The surface this nanobody covers is mostly helical, a patch of nonpolar side chains mixed with polar and charged ones. It belongs to a type II toxin-antitoxin system mRNA interferase toxin of the RelE/StbE family, from Roseateles.

Target sequence: MAIRWTRGALRNLQDLLAYIAADNPGRAVTFARELKDKIECLDEFPGLGHAGRMPGTRELVLHANYRVIYRTHAGTVQVLRIQHNAMRPR

Starting nanobody: QVQLQESGGGLVQAGGSLRLSCAASGSLSGVDGITWYRQAPGKQREWVATMILLGINIYASSVEGRFTLSRDNAKNTVYLQMNSLKPEDTAVYYCNLRENGVDYWGQGTQVTVSS

All structures and outcomes here were predicted by a model, and none was measured. Numbering runs sequentially along each chain, with no antibody scheme. Substitutions are always in the binder, and each design was compared with its parent, the best design up to that point.

The first design carried I56E in CDR2, where Ile56 grazed target Leu10, Leu13, Gln14 and Leu17. In this mutant, predicted target binding was greatly diminished. Glu56 lay against target Leu13, and binder Arg98 picked up target Gly26. Placing a carboxylate among leucines probably cost too much in lost hydration. The starting sequence stayed the parent.

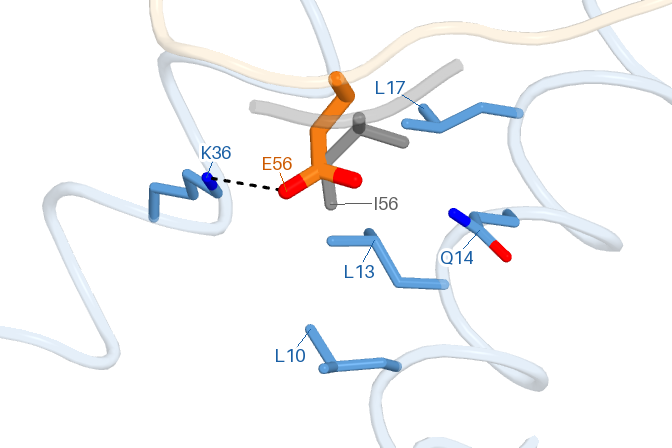
I56E beside target Leu10, Leu13, Gln14, Leu17 and Lys36, with the old side chain gray, the new one orange and the target's residues blue. Only one of the repeated predictions is pictured each time, with dashes for its possible hydrogen bonds; the discussion ignores those that don't recur across predictions.

Next came L53W, at a CDR2 leucine with no consistent target contact. When it went into the binder, predicted affinity rose. Trp53 reached target Trp5, Leu13, Ala32, Leu35 and Lys36, while binder Leu54 traded target Lys36 for Trp5. The broad indole ring apparently filled a largely nonpolar space that leucine could not span. This design became the parent.

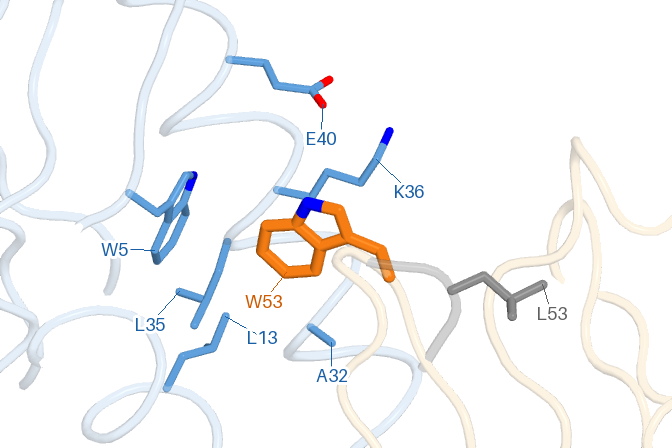
L53W among target Trp5, Leu13, Ala32, Leu35 and Lys36, with the old binder laid onto the new pose.

L54F and N57K in CDR2 were combined with R98Y in CDR3. Leu54 had rested on target Trp5 and Leu10, Asn57 had made a backbone hydrogen bond to target Gln14, and Arg98 had lain on target Val29 and Thr30. What the trio produced was weaker predicted binding. Phe54 sat on target Leu13 instead, Lys57 only brushed Gln14, and Tyr98 kept the arginine's partners. The lost Trp5 contact or hydrogen bond may explain it. None was kept.

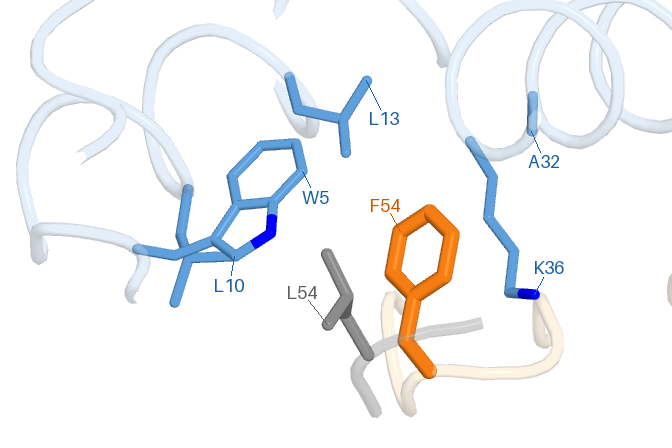
L54F with target Trp5, Leu10, Leu13, Ala32 and Lys36.

Another design joined I52V and I56S in CDR2 with R98L. On the target, Ile52 had touched Leu17, Ile56 had covered Leu13 and Gln14, and Arg98 had met Val29 and Thr30. Per the model, the set probably lowered affinity. Val52 added target Ala32, but Ser56 only skimmed its partners, Leu98 lost Thr30, and binder Asn57 lost its hydrogen bond. Thinner nonpolar cover at position 56 was one plausible cause, and the parent stood.

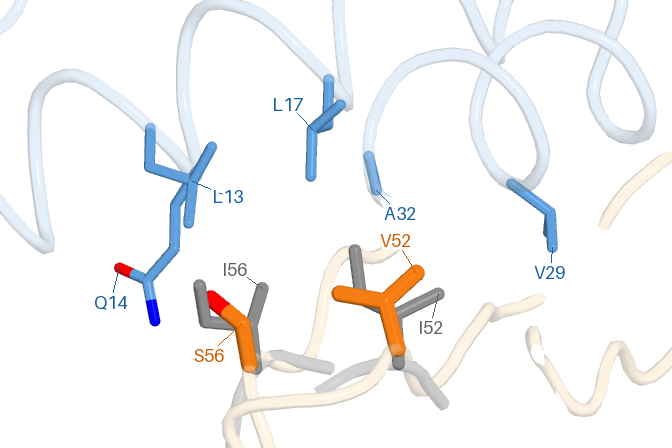
I52V and I56S with target Leu13, Gln14, Leu17, Val29 and Ala32.

T35S in CDR1 came with N57T and I58V in CDR2. Binder Thr35 had grazed target Val29, Asn57 had bonded to target Gln14, and Ile58 had sat on target Leu17 and Ala18. Following these substitutions, the modelled complex was more stable. Ser35 had no lasting contact, Thr57 kept the backbone bond, and Val58 lay on target Ala18 and Ala21. Binder Ile52, Trp53 and Ile56 gained target Ala28, Ile39 and Leu17, respectively. CDR2 seemed to settle more snugly, though no one substitution could be credited. All three were carried forward.

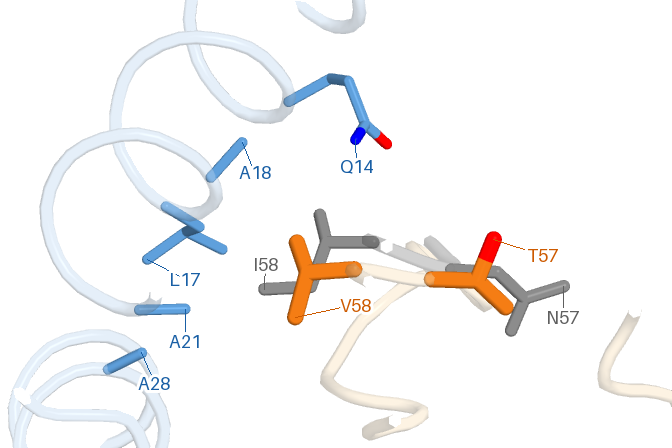
I58V and N57T with target Gln14, Leu17, Ala18, Ala21 and Ala28.

N100D changed a CDR3 asparagine that lightly touched target Arg33. Put simply, the binder was predicted to stick about as tightly as before. Asp100 formed a salt bridge with Arg33, but that arginine already paired with binder Asp32, so a second acid perhaps added little. The substitution was not retained.

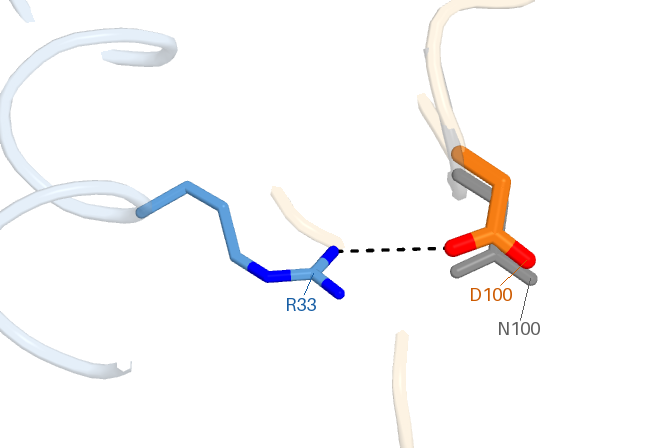
N100D beside target Arg33.

S29L replaced a CDR1 serine that had no regular partner on the target. In this mutant, computed target binding was essentially preserved. Leu29 found no partner either, so the position probably lay too far out to matter. The parent was unchanged.

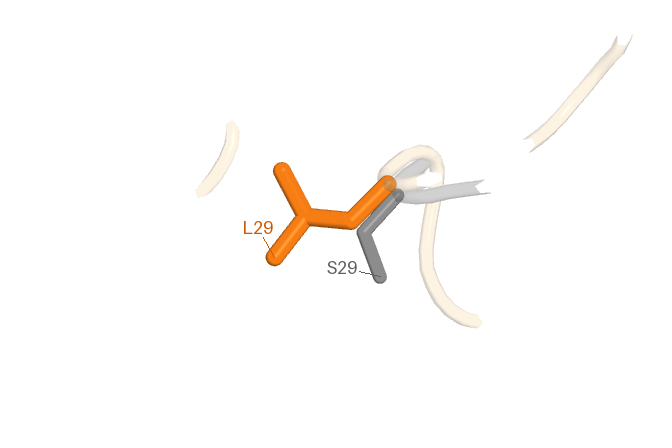
S29L, with no target residue near enough to draw.

L54G, R98S and N100D were tried together. Leu54 had contacted target Trp5 and Leu10, Arg98 had leaned on target Val29, and Asn100 had brushed target Arg33. With these in the binder, predicted affinity fell. Gly54 lost its contacts, Ser98 hardly reached Val29, and Asp100 made no salt bridge this time. Binder Tyr37 gained target Pro25, Ile52 moved from target Ala28 to Ala32, and Trp53 hydrogen-bonded to the Ala32 backbone. However, Trp53 lost target Ile39 and Ile56 lost target Leu17. Stripping back two side chains likely loosened the fit, and the design was dropped.

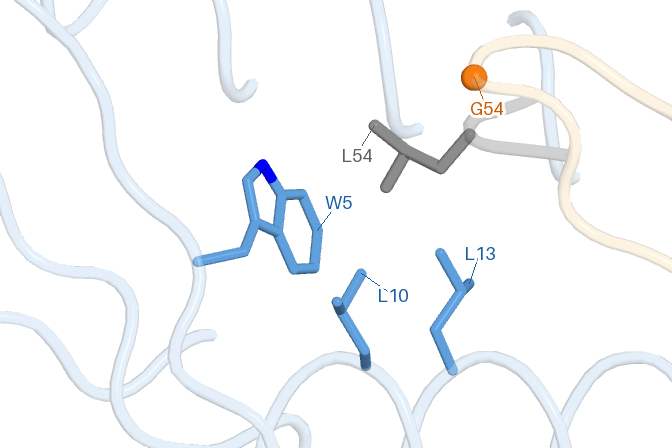
L54G with target Trp5, Leu10 and Leu13.

L54V and T57Y altered the leucine on target Trp5 and Leu10 and the threonine bonded to target Gln14. What the pair produced was much weaker predicted binding. Tyr57 kept the backbone bond, but Val54 merely grazed Leu10. Binder Trp53 lost target Leu35 and Ile39, and Ile52 swapped target Ala28 for Ala32. Leu54 may have helped seat the neighbouring tryptophan, although the bulky tyrosine could also have disturbed the loop. Neither was kept.

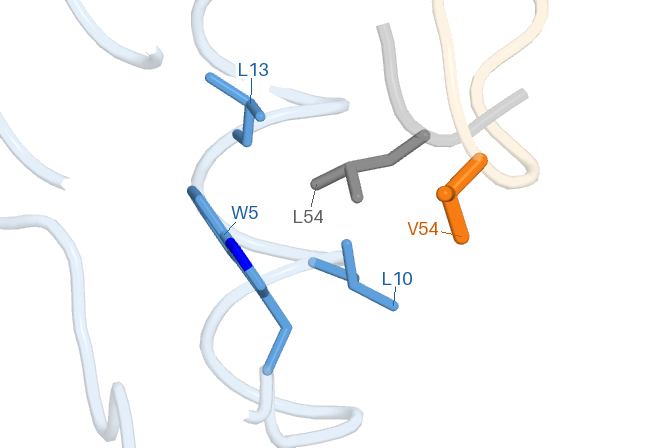
L54V with target Trp5, Leu10 and Leu13.

W53R, I56Q and R98L followed. Trp53 had spanned target Trp5, Leu13, Leu35, Lys36 and Ile39, Ile56 had covered target Leu13, Gln14 and Leu17, and Arg98 had touched target Val29. Per the model, this probably lowered affinity sharply. The binder could not be placed reliably, leaving no contacts to interpret. Charged or polar groups facing nonpolar target residues were a reasonable suspect. The parent stood.

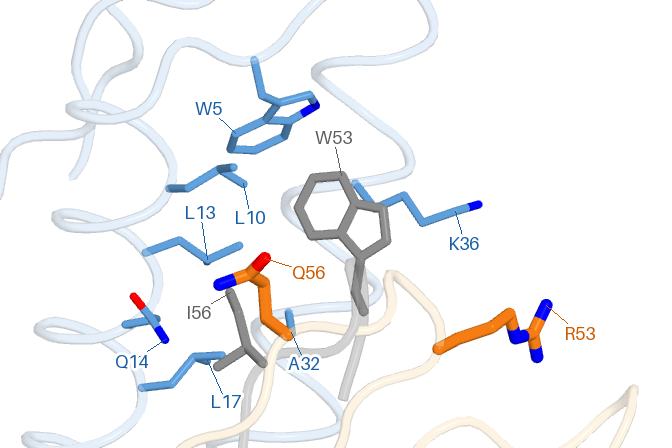
W53R and I56Q with target Trp5, Leu10, Leu13, Gln14, Leu17, Ala32 and Lys36.

W53L and I56L put leucines in place of that same tryptophan and isoleucine, which shared target Leu13 among their partners. Following the pair, the modelled complex was far less stable. Leu53 held only target Lys36, and Leu56 exchanged target Leu17 for Leu10. Binder Val58 picked up Leu17, while Asp32 lost its packing against target Arg33. Given the earlier L53W result, losing the ring was probably much of the cause. Both were discarded.

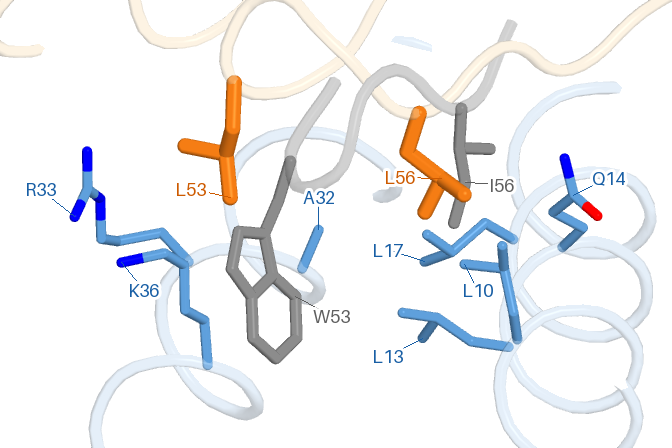
W53L and I56L with target Leu10, Leu13, Gln14, Leu17, Arg33 and Lys36.

G33L in CDR1 was paired with V58S. Binder Gly33 had just reached target Val29, and Val58 had rested on target Ala18 and Ala21. Put simply, this binder was expected to stick far less tightly. Its pose shifted, with Leu33 against target Arg33 and Ser58 only skimming target Leu17, Ala18 and Ala21. Binder Asp32 moved its salt bridge from target Arg33 to Lys36, Ile52 lost target Ala28, and binder Arg98 came near the like charge of Arg33. Added bulk at one site and lost packing at the other may have displaced the nanobody. The parent was retained.

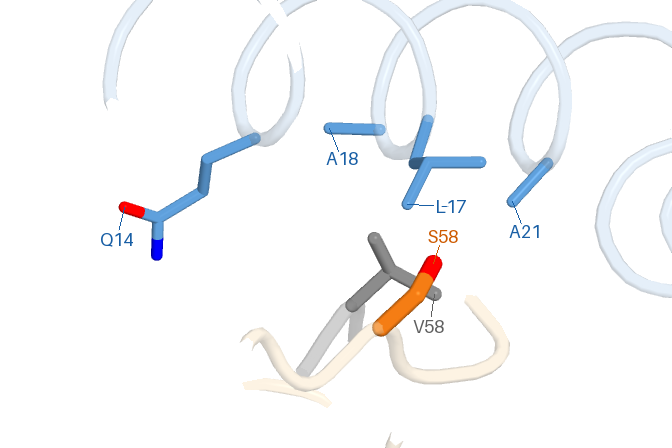
V58S with target Gln14, Leu17, Ala18 and Ala21.

D32Q in CDR1 came with L54A and N100F. Asp32 had formed the salt bridge to target Arg33, Leu54 had lain on target Trp5 and Leu10, and Asn100 had grazed Arg33. In this mutant, predicted target binding was greatly diminished. No trustworthy pose emerged, so blaming the removed charge or the shortened leucine was only a guess. Nothing was carried forward.

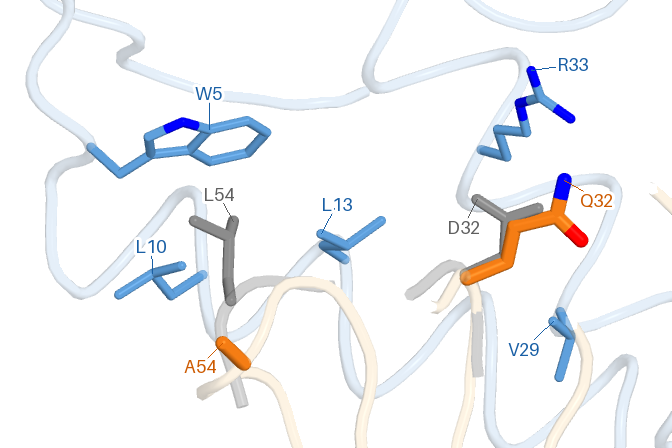
D32Q and L54A with target Trp5, Leu10, Leu13, Val29 and Arg33.

I52L and I56V changed two CDR2 isoleucines. Ile52 had touched target Leu17 and Ala28, and Ile56 had touched target Leu13, Gln14 and Leu17. When both went into the binder, predicted affinity rose. Leu52 kept its partners and added target Val29 and Ala32, Val56 retained the isoleucine's contacts, and binder Val58 gained target Leu17. Leucine's shape may have suited the helical surface better, but neither substitution was tested alone. This became the parent.

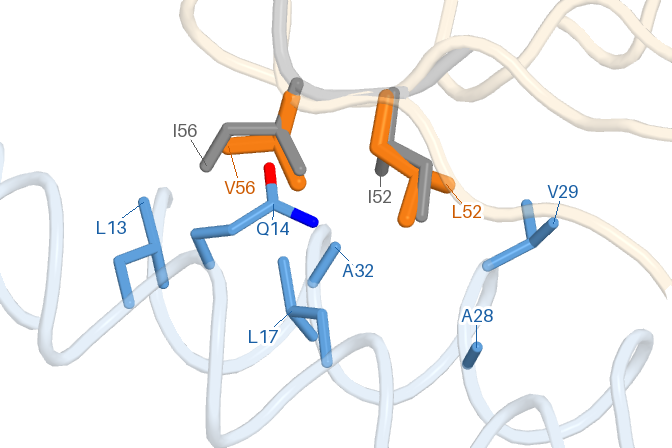
I52L and I56V with target Leu13, Gln14, Leu17, Ala28, Val29 and Ala32.

S35T, T57V and R98F were then combined. Binder Ser35 had lacked a steady partner, Thr57 had bonded to target Gln14, and Arg98 had leaned on target Val29. What they produced was weaker computed binding. Thr35 also lacked a partner, Val57 kept the backbone bond, and Phe98 covered target Val29 and Thr30. These contacts did not explain the decline. The parent stood.

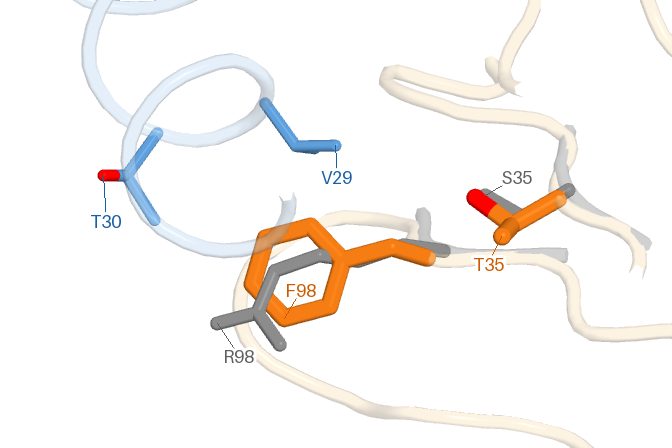
R98F and S35T with target Val29 and Thr30.

W53F, L54F and V56D all fell in CDR2. Trp53 had spanned target Trp5, Leu13, Leu35, Lys36 and Ile39, Leu54 had touched Trp5, and Val56 had covered target Leu13, Gln14 and Leu17. Per the model, they probably lowered affinity by a wide margin. No dependable pose was found. The acid at position 56 echoed I56E and was a likely contributor, though either phenylalanine could have hurt too. The design was set aside.

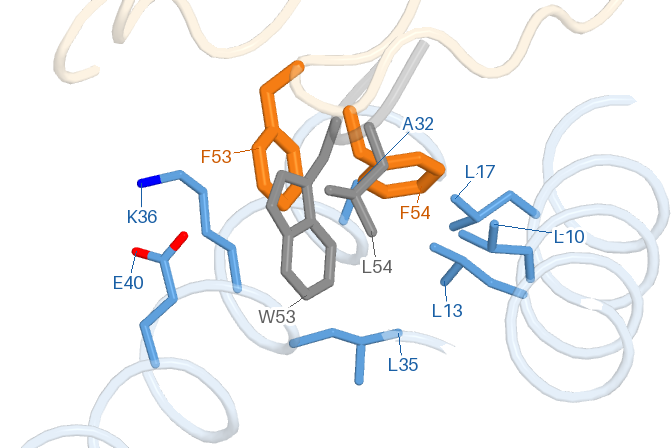
W53F and L54F laid onto the parent's pose, with target Leu10, Leu13, Leu17, Ala32, Leu35 and Lys36.

The best design overall was the one made by I52L and I56V, which also carried T35S, L53W, N57T and I58V. It was predicted to bind far better than the start, with a confidently modelled interface.

Final sequence: QVQLQESGGGLVQAGGSLRLSCAASGSLSGVDGISWYRQAPGKQREWVATMLWLGVTVYASSVEGRFTLSRDNAKNTVYLQMNSLKPEDTAVYYCNLRENGVDYWGQGTQVTVSS

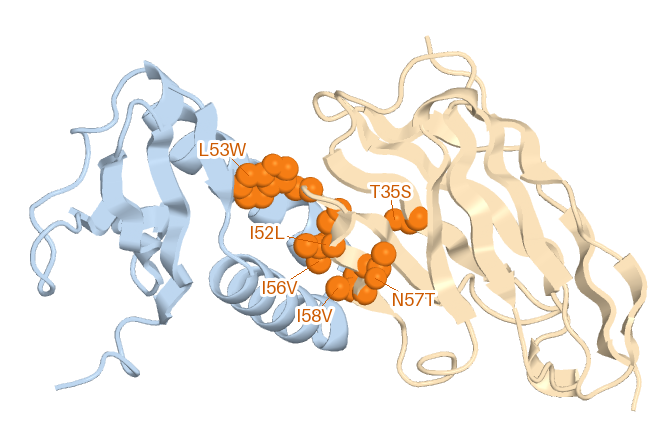
The whole final complex, with the target pale blue, the binder pale orange and the side chains that differ from the start as orange spheres.

For this target, the predictions favored a nonpolar CDR2 carrying most of the interface. The clearest case was tryptophan at binder position 53, reaching target Trp5, Leu13, Leu35, Lys36 and Ile39. Around it they favored aliphatic side chains: Leu52 on target Leu17, Ala28, Val29 and Ala32, Leu54 on target Trp5, Val56 on target Leu13, Gln14 and Leu17, and Val58 on target Leu17, Ala18 and Ala21. The best model also kept framework Trp47 on target Ala21 and Pro25, the backbone bond from Thr57 to target Gln14, the salt bridge from Asp32 to target Arg33, and Arg98 on target Val29.

The predictions argued most directly against an acid at binder position 56. Other polar residues at 56 or 58, bulk at 33, and replacements of Asp32, Trp53, Leu54 or Arg98 also appeared only in poorer designs, but always alongside other substitutions, so those warnings are less certain. A leucine at binder position 29 or an extra salt bridge from position 100 brought no clear predicted gain.